# Substitutions in a minibinder for a DUF3143 domain-containing protein

The target is a DUF3143 domain-containing protein from Mesangiospermae, or possibly one domain of it.

Target sequence: MSMALSSSLRALALVSPALPSARPSGAAAPASRARGRPRRGSGVVALAAALPSDSQWLERLPEKKKPLYTHSLPCIEAWLRSLGFTQSREDPALWVAEMPLWHARLSLDVTDLHIRYLKSGPGNLEKDVERRFSYALSREDIENAILGGP

Starting minibinder: NPPPKSPREAFERWKEEQRRYYREAAEIIREGIREEELDDPEVAEILIRFLRRLWVMGLEEEGRELIRELEEVLEELRRAQ

In silico complex, binder last:
């Protein structure tokens, strides 16, 4: 219990980046025209501009031999997309990949990464194949295991 | 604030901080939608991904409406191009 829930790194750090100020600091975007003061509505453009893109998150990935728990959630999301996973629209914790040799569902559980290779996918599986990977494993090891399939 | 007394308390505090963070971000986004300041579909996509990260930890029903509103804005922006 203790390390799985209280150590954010063991439960895959669900790290939220610091919000930019609700009001831009003095040298931010030009003031909008509302009411003679900078509009608070310009905050949405500032918020979006402060959020890195997937390519920027990929550049910020820890070294591939570092444990997965050292990666922030946006880094993990960008990494999963780079491998060909698509995040479920209905359940953001769920990721799906349809590779030529296997189909899988992946979830970022509290204590580990869970992948289920589907019997319904290619590869002639007799049943779903499930695997779990500790977040203490390196990103490289997890990636190799995932892409290696059932 | 005093340090948490246990791992469970630390997790509950963290969840509450995420709820507060979401609500602050959501207000910024709602104002931007209301003022019609979202004119770039890439920005709308960034905001949707951002809200989904915050929403995952317990505000699913509250966050679902705002994400739907952004998806509607995104669709309108894509049709205009």
């Amino acid at each position: 219990m203790s390390m799985a829930l209280s150590s954010s790194l063991r439960a895959l750090a669900l790290v939220s980046p610091a919000l930019p100020s609700a009001r831009p600091s003095g040298a931010a975007a030009p003031a909008s025209r509302a009411r003679g003061r900078p509009r608070r509505g310009s905050g949405v453009v500032a918020l979006a501009a402060a959020l890195p893109s997937d390519s920027q998150w990929l550049e910020r990935l820890p070294e591939k031999k570092k444990p997965l728990y050292t990666h922030s959630l946006p880094c993990i999301e960008a990494w999963l997309r780079s491998l060909g996973f698509t995040q479920s629209r209905e359940d953001p914790a769920l990721w799906v990949a349809e590779m030529p040799l296997w189909h899988a569902r992946l979830s970022l559980d509290v204590t580990d990464l869970h992948i289920r290779y589907l019997k319904s996918g290619p590869g002639n599986l007799e049943k779903d194949v499930e695997r779990r990977f500790s977040y203490a494993l390196s990103r490289e090891d997890i990636e190799n295991a995932i892409l290696g399939g059932p | 604030n005093p340090p948490p007394k246990s791992p469970r308390e630390a997790f509950e505090r963290w969840k509450e901080e995420q709820r507060r963070y979401y609500r602050e971000a959501a207000e910024i986004i709602r104002e931007g939608i209301r003022e019609e300041e979202l004119d770039d579909p890439e920005v709308a996509e960034i905001l949707i991904r951002f809200l989904r990260r915050l929403w995952v930890m317990g505000l699913e029903e509250e966050g679902r409406e705002l994400i739907r509103e952004l998806e509607e804005v995104l669709e309108e922006l894509r049709r205009a191009q």

All structures and binding effects described here are predicted by computer rather than measured in a laboratory.

1. The first substitution is R to K at position 49, in the binder's second helix. R49 forms a salt bridge with target D54 and lies against the like-charged target R81. By the model, the variant is about as likely to bind, so the starting sequence remains the working design. Lysine keeps both the bridge and the nearby like charge, which probably explains why little changes.

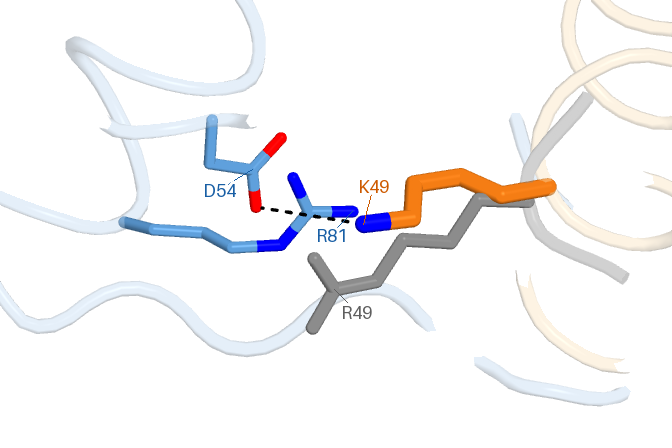
R to K at position 49 near target D54 and R81, with the old side chain gray, the new one orange and target residues blue. These views use one predicted model apiece and draw its polar contacts as dashes; a bond that most other predictions lack is treated as absent in the text.

2. In the same helix, L to K at position 47 replaces a leucine that rests against the target's own L47 and A48. This is predicted to weaken binding and is not kept. The model cannot place the variant reliably, perhaps because a charged side chain is costly to bury against a nonpolar patch.

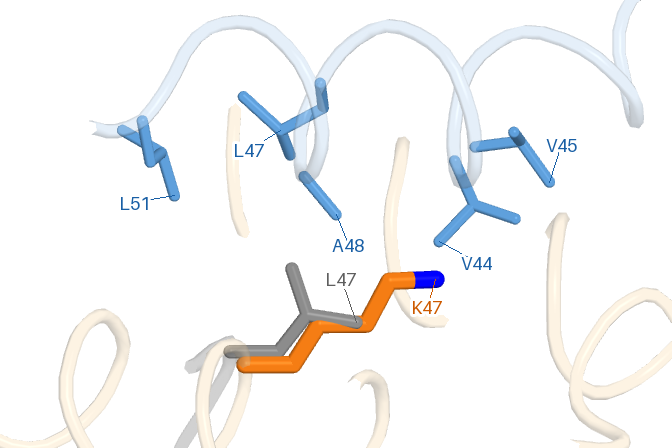
L to K at position 47 near target V44, L47 and A48, with the designs superimposed.

3. This variant combines F to Y at position 11, in the first helix, with E to L at position 71, in the third. F11 has no consistent target contact, and E71 only grazes target R89. The pair is inferior by the score and is dropped. No dependable binding arrangement emerges, and the old contacts do not explain why.

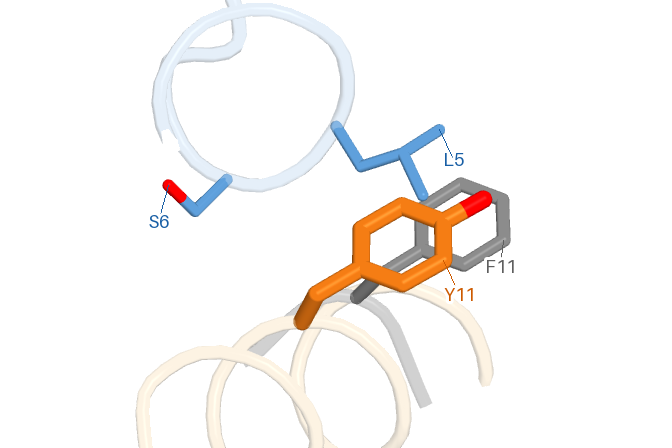
F to Y at position 11 near target L5 and S6, with the designs superimposed.

4. The substitution F to W at position 50 enlarges a second-helix ring that sits against target L51. Predicted binding is essentially unchanged, and the working design stands. Tryptophan keeps that contact and adds a hydrogen bond to the backbone of target V15. The site appears to accept either ring.

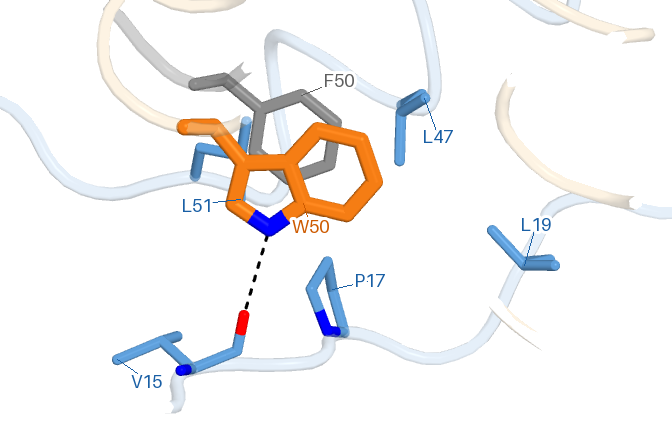
F to W at position 50 near target V15, L47 and L51.

5. Next, P to Y at position 7 accompanies R to M at position 53. P7, in the first helix, brushes target S6. R53, in the second, lies along target L73, P74 and E77 and forms a salt bridge with E77. The model finds this variant less likely to bind, and it is set aside. Its placement on the target is uncertain. Methionine cannot form the salt bridge, a plausible cause, although the tyrosine may also contribute.

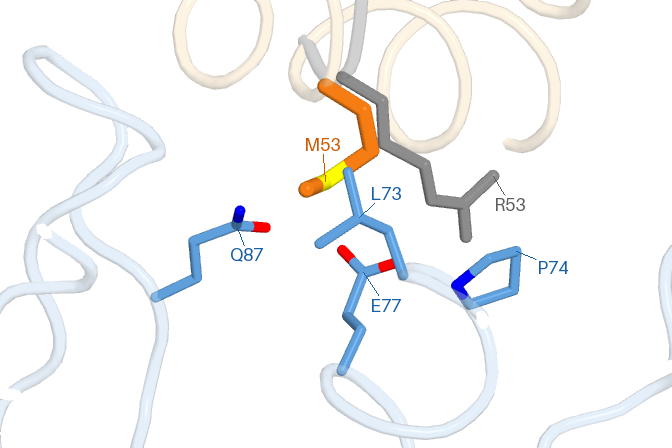
R to M at position 53 near target L73, P74 and E77.

6. Here F to L at position 11 is paired with E to S at position 71. The old phenylalanine has no lasting contact, and the glutamate just reaches target R89. By the score the variant is inferior, so neither change is retained. It has no reliable docked structure, leaving the cause unclear.

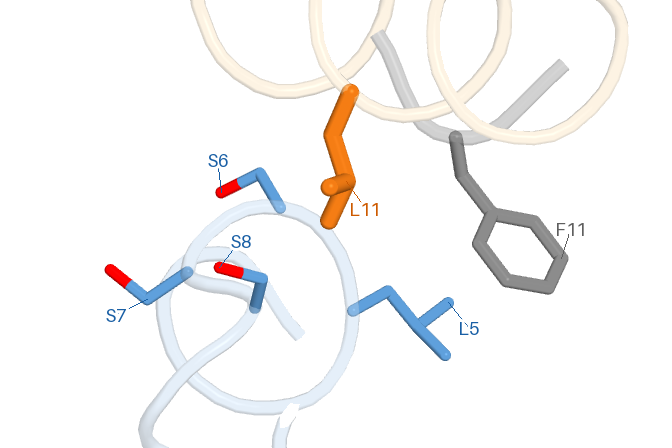
F to L at position 11 near target L5, S6, S7 and S8, with the designs superimposed.

7. This variant carries F to V at position 11 and E to R at position 60, in the third helix. Neither old residue holds a steady contact with the target. The pair is predicted to strengthen binding greatly and becomes the working design. The binder shifts, and V11 settles against target Y69, Y135 and A136, while R60 remains unengaged. Binder A10 and W14 also meet target Y69, with W14 hydrogen bonding to its backbone, although binder Y21 and I46 lose contacts. A compact side chain at position 11 may let the first helix approach this aromatic patch, but the variant does not separate the two substitutions.

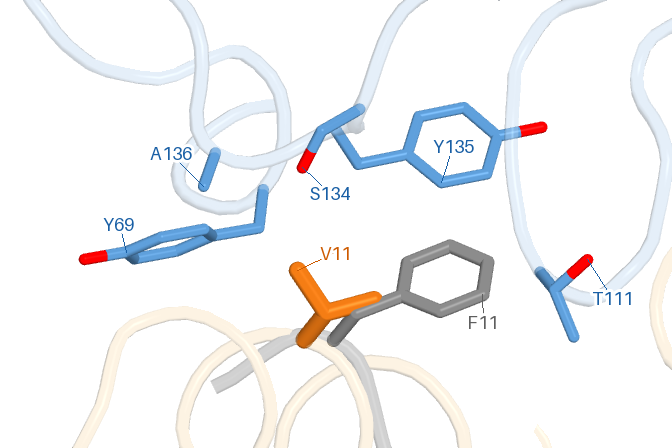
F to V at position 11 near target Y69, Y135 and A136, with the designs superimposed.

8. In the second helix, V to E at position 43 replaces a valine that only skims target A48. The variant is more likely to bind, by the model, and is carried forward. E43 packs against A48 and forms a salt bridge with target R39, which binder E37 and D39 now also engage. Acidic side chains seem to suit this arginine-rich target loop, enough to offset a few lost packing contacts.

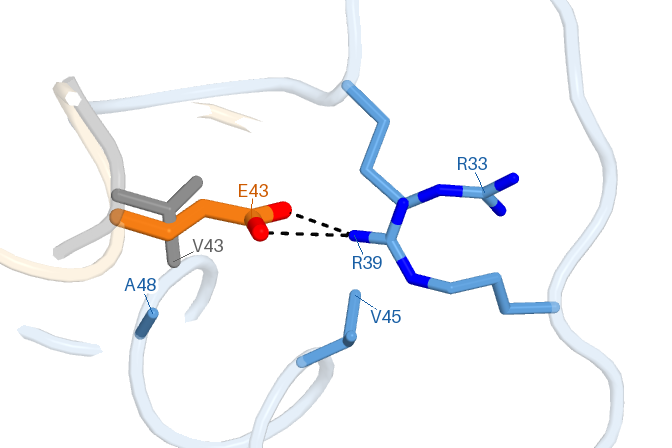
V to E at position 43 near target R39 and A48.

9. Two substitutions follow: R to P at position 19, in the first helix, and E to S at position 37, in the loop after it. R19 lightly touches target V110, while E37 hydrogen bonds to target S42 and, through its backbone, to target R39. The result is far inferior by the score and is discarded. The binder docks differently, with P19 making no steady contact and S37 bonding to the backbone of target G41. Proline may distort the helix, though the loss of the glutamate could also matter.

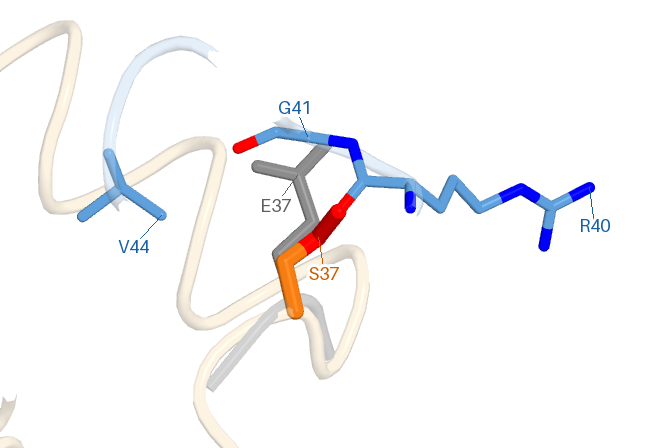
E to S at position 37 near target R40, G41 and V44, with the designs superimposed.

10. The substitution K to M at position 15 replaces a first-helix lysine that leans on target V110 and hydrogen bonds to its backbone. It is predicted to strengthen binding and joins the working design. M15 keeps the packing without the hydrogen bond. The binder shifts, bringing its V11 against target T111, its W14 against target L73 and its Y21 back to target S16. An uncharged chain probably fits better beside the nonpolar V110.

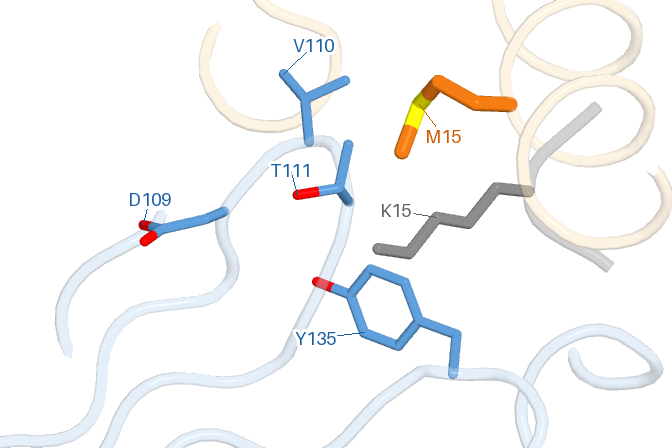
K to M at position 15 near target D109, V110 and T111.

11. In the third helix, R to A at position 60 is combined with V to L at position 73. Neither old residue stays in contact with the target. The score is about level, and the working design is retained. Both new residues are likewise unengaged. Since R60 appears dispensable, V11 is the likelier source of the gain in variant 7.

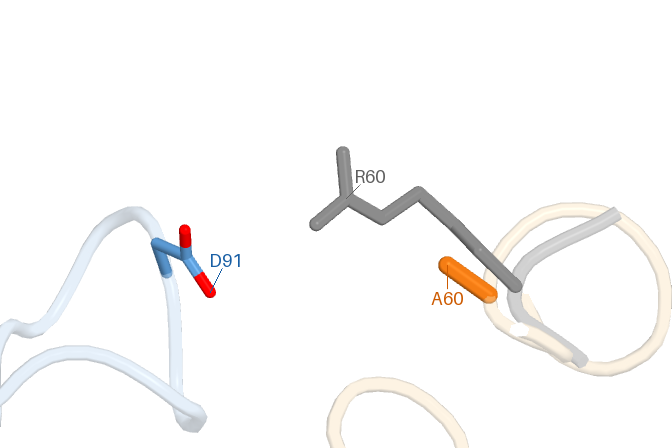
R to A at position 60 near target D91.

12. With V to W at position 11, a large ring replaces the valine nestled against target T111, Y135 and A136. By the model, this variant is much less likely to bind, and valine stays. W11 finds no stable contact, and binder W14 loses target L73, I76 and Y135. The site probably lacks room for bulk, which is consistent with the results for phenylalanine, tyrosine and leucine, although those comparisons involve other changes.

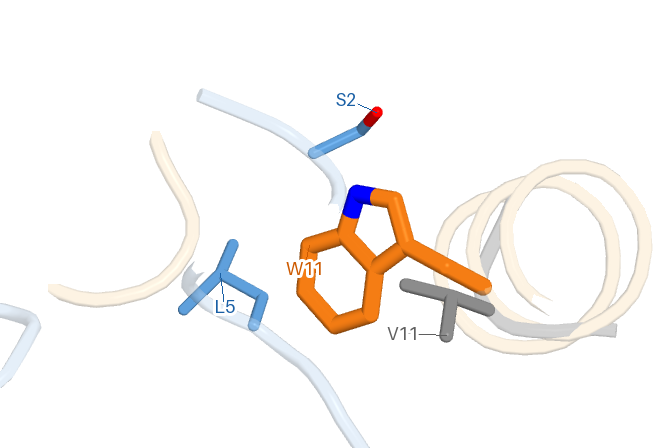
V to W at position 11 near target S2 and L5, with the designs superimposed.

13. The substitution I to V at position 46 shortens a second-helix side chain touching target L51. It makes no clear difference to predicted binding and is not adopted. Valine still reaches L51, so the extra carbon seems unnecessary. Elsewhere, binder E31 loses its salt bridge with target R23.

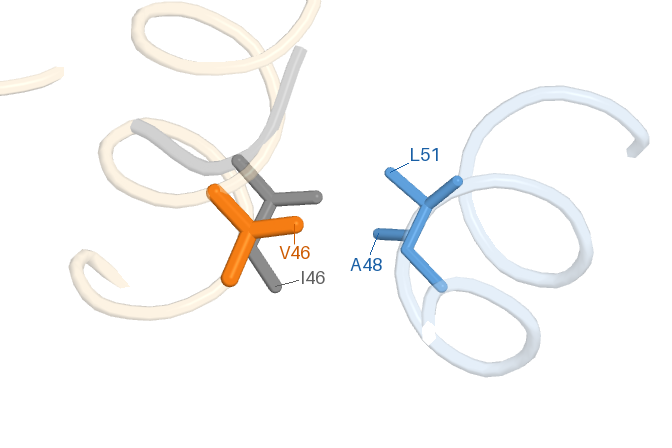
I to V at position 46 near target A48 and L51.

14. Now E to K at position 24, in the first helix, accompanies D to E at position 39, in the loop. E24 rests on target L19, and D39 at this stage has no persistent contact. The model rates the variant about as likely to bind, leaving the working design in place. K24 still meets L19, suggesting that the carbon chain matters more than its charge. E39 forms a salt bridge with target R39, with no evident net benefit.

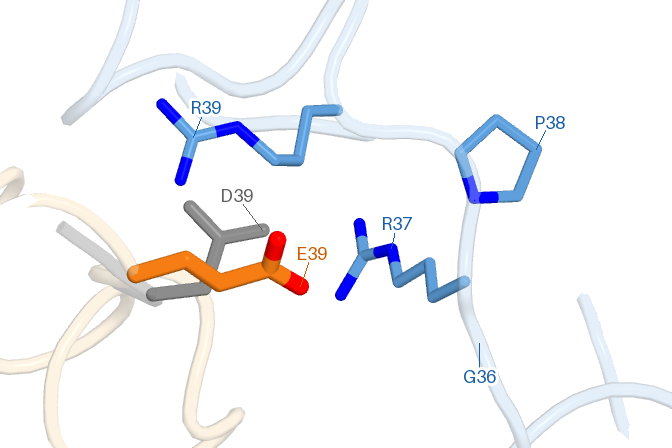
D to E at position 39 near target R37, P38 and R39.

15. In the same loop, E to Q at position 36 removes a charge that sits just within reach of target R33. The variant is comparable by the score and is not taken up. Q36 has no steady contact, and the bridge from binder E31 to target R23 lapses. Both interactions appear to contribute little.

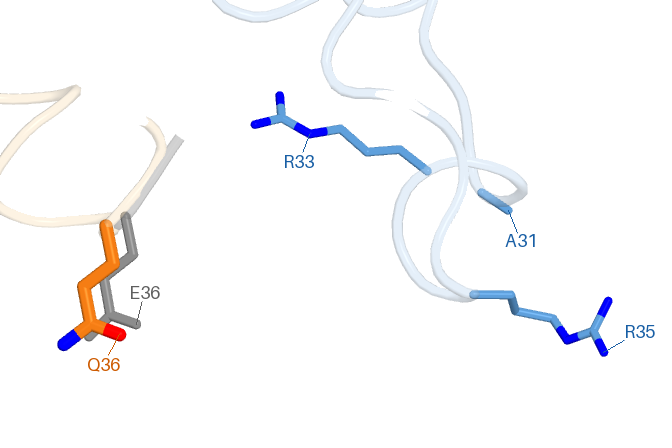
E to Q at position 36 near target R33 and R35.

16. This variant joins E to D at position 31, in the first helix, with L to M at position 38, in the loop. E31 pairs with target R23, and L38 lies against target V44. Predicted binding hardly moves, so the working design continues. The shorter D31 only brushes R23, while M38 preserves the V44 contact. Again the salt bridge looks optional.

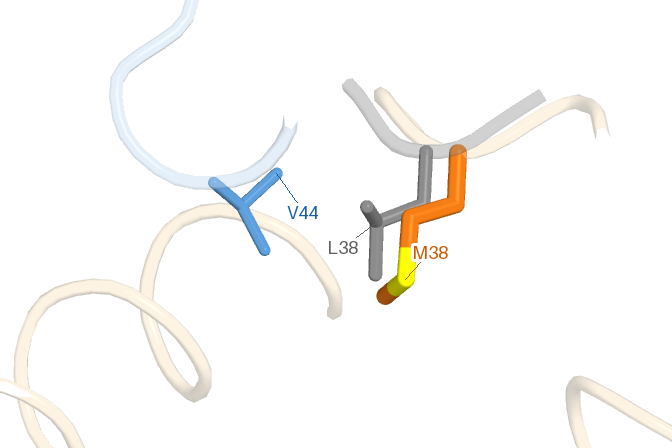
L to M at position 38 near target V44.

17. The substitution Q to F at position 18 replaces a first-helix glutamine in faint contact with target L12 and L73. It is predicted to weaken binding sharply and is rejected. F18 packs against target S72 and L73, but binder V11 loses target T111. The rigid ring may keep the helix from seating closely, although the contacts do not fully explain so large an effect.

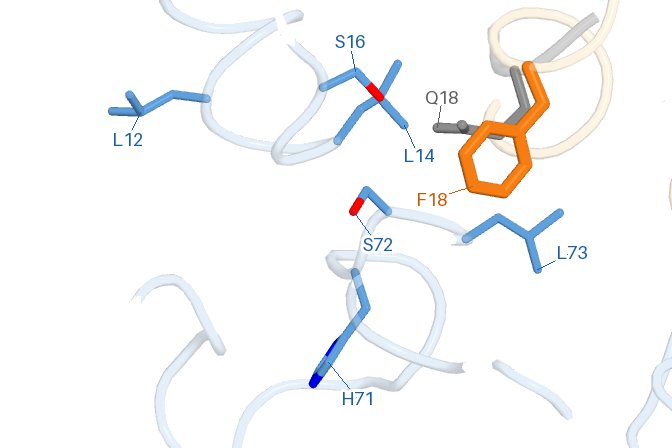
Q to F at position 18 near target L12, S72 and L73.

18. In the first helix, Y to W at position 21 replaces a tyrosine that lies against target L12, S16 and L19 and hydrogen bonds to the backbone of target P17. The variant is inferior by the score, and tyrosine stays. W21 adds contact with target V15 and bonds to the backbone of L12 instead. Meanwhile binder I28 loses target P20, and binder E31 loses target R23. The larger ring probably displaces this stretch of the target.

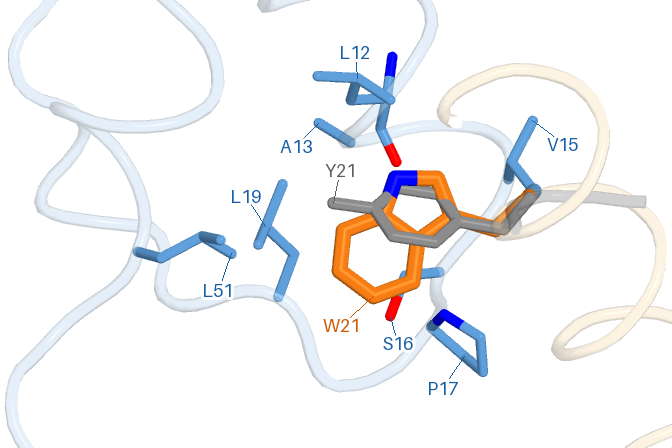
Y to W at position 21 near target L12, V15, P17 and L19.

The best design overall is variant 10, which carries F to V at position 11, K to M at position 15, V to E at position 43 and E to R at position 60. By the model, it is far more likely to bind than the starting design, and its interface is predicted with confidence.

Final sequence: NPPPKSPREAVERWMEEQRRYYREAAEIIREGIREEELDDPEEAEILIRFLRRLWVMGLREEGRELIRELEEVLEELRRAQ

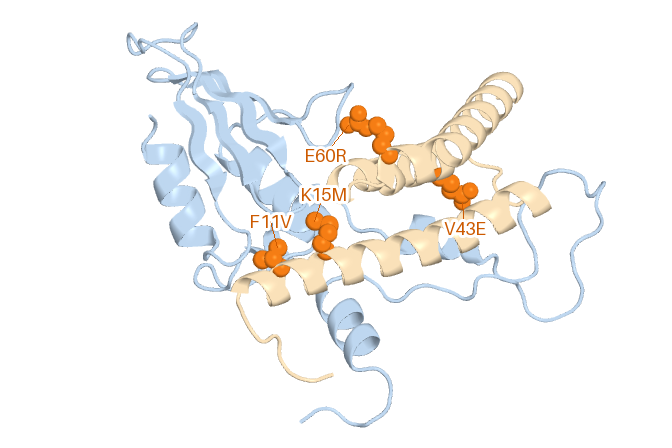
The final complex, with the target pale blue, the binder pale orange and side chains that differ from the start as orange spheres.

Against this target, the predictions favor a closely seated first helix. Binder position 11 suits a small nonpolar residue, valine, against target T111, Y135 and A136, and methionine suits position 15 beside target V110. Binder W14 spans target Y69, L73, I76 and Y135, though it is never substituted. Tyrosine is preferred to tryptophan at position 21, and glutamine to phenylalanine at position 18.

Along the rest of the interface, the predictions favor nonpolar side chains at binder positions 38, 46, 47 and 50, facing target V44, L47, A48 and L51, with some latitude at 38, 46 and 50. Glutamate is favored at position 43, although its bridge to target R39 does not persist in the final model. Binder R53, paired with target E77, is worth keeping on the evidence of a double substitution.

The predictions argue against bulky rings at binder positions 11 and 18, lysine at position 47 and, less certainly, proline within the first helix. Adding or removing peripheral salt bridges mostly leaves predicted binding unchanged, and a new contact is no guarantee of a better fit.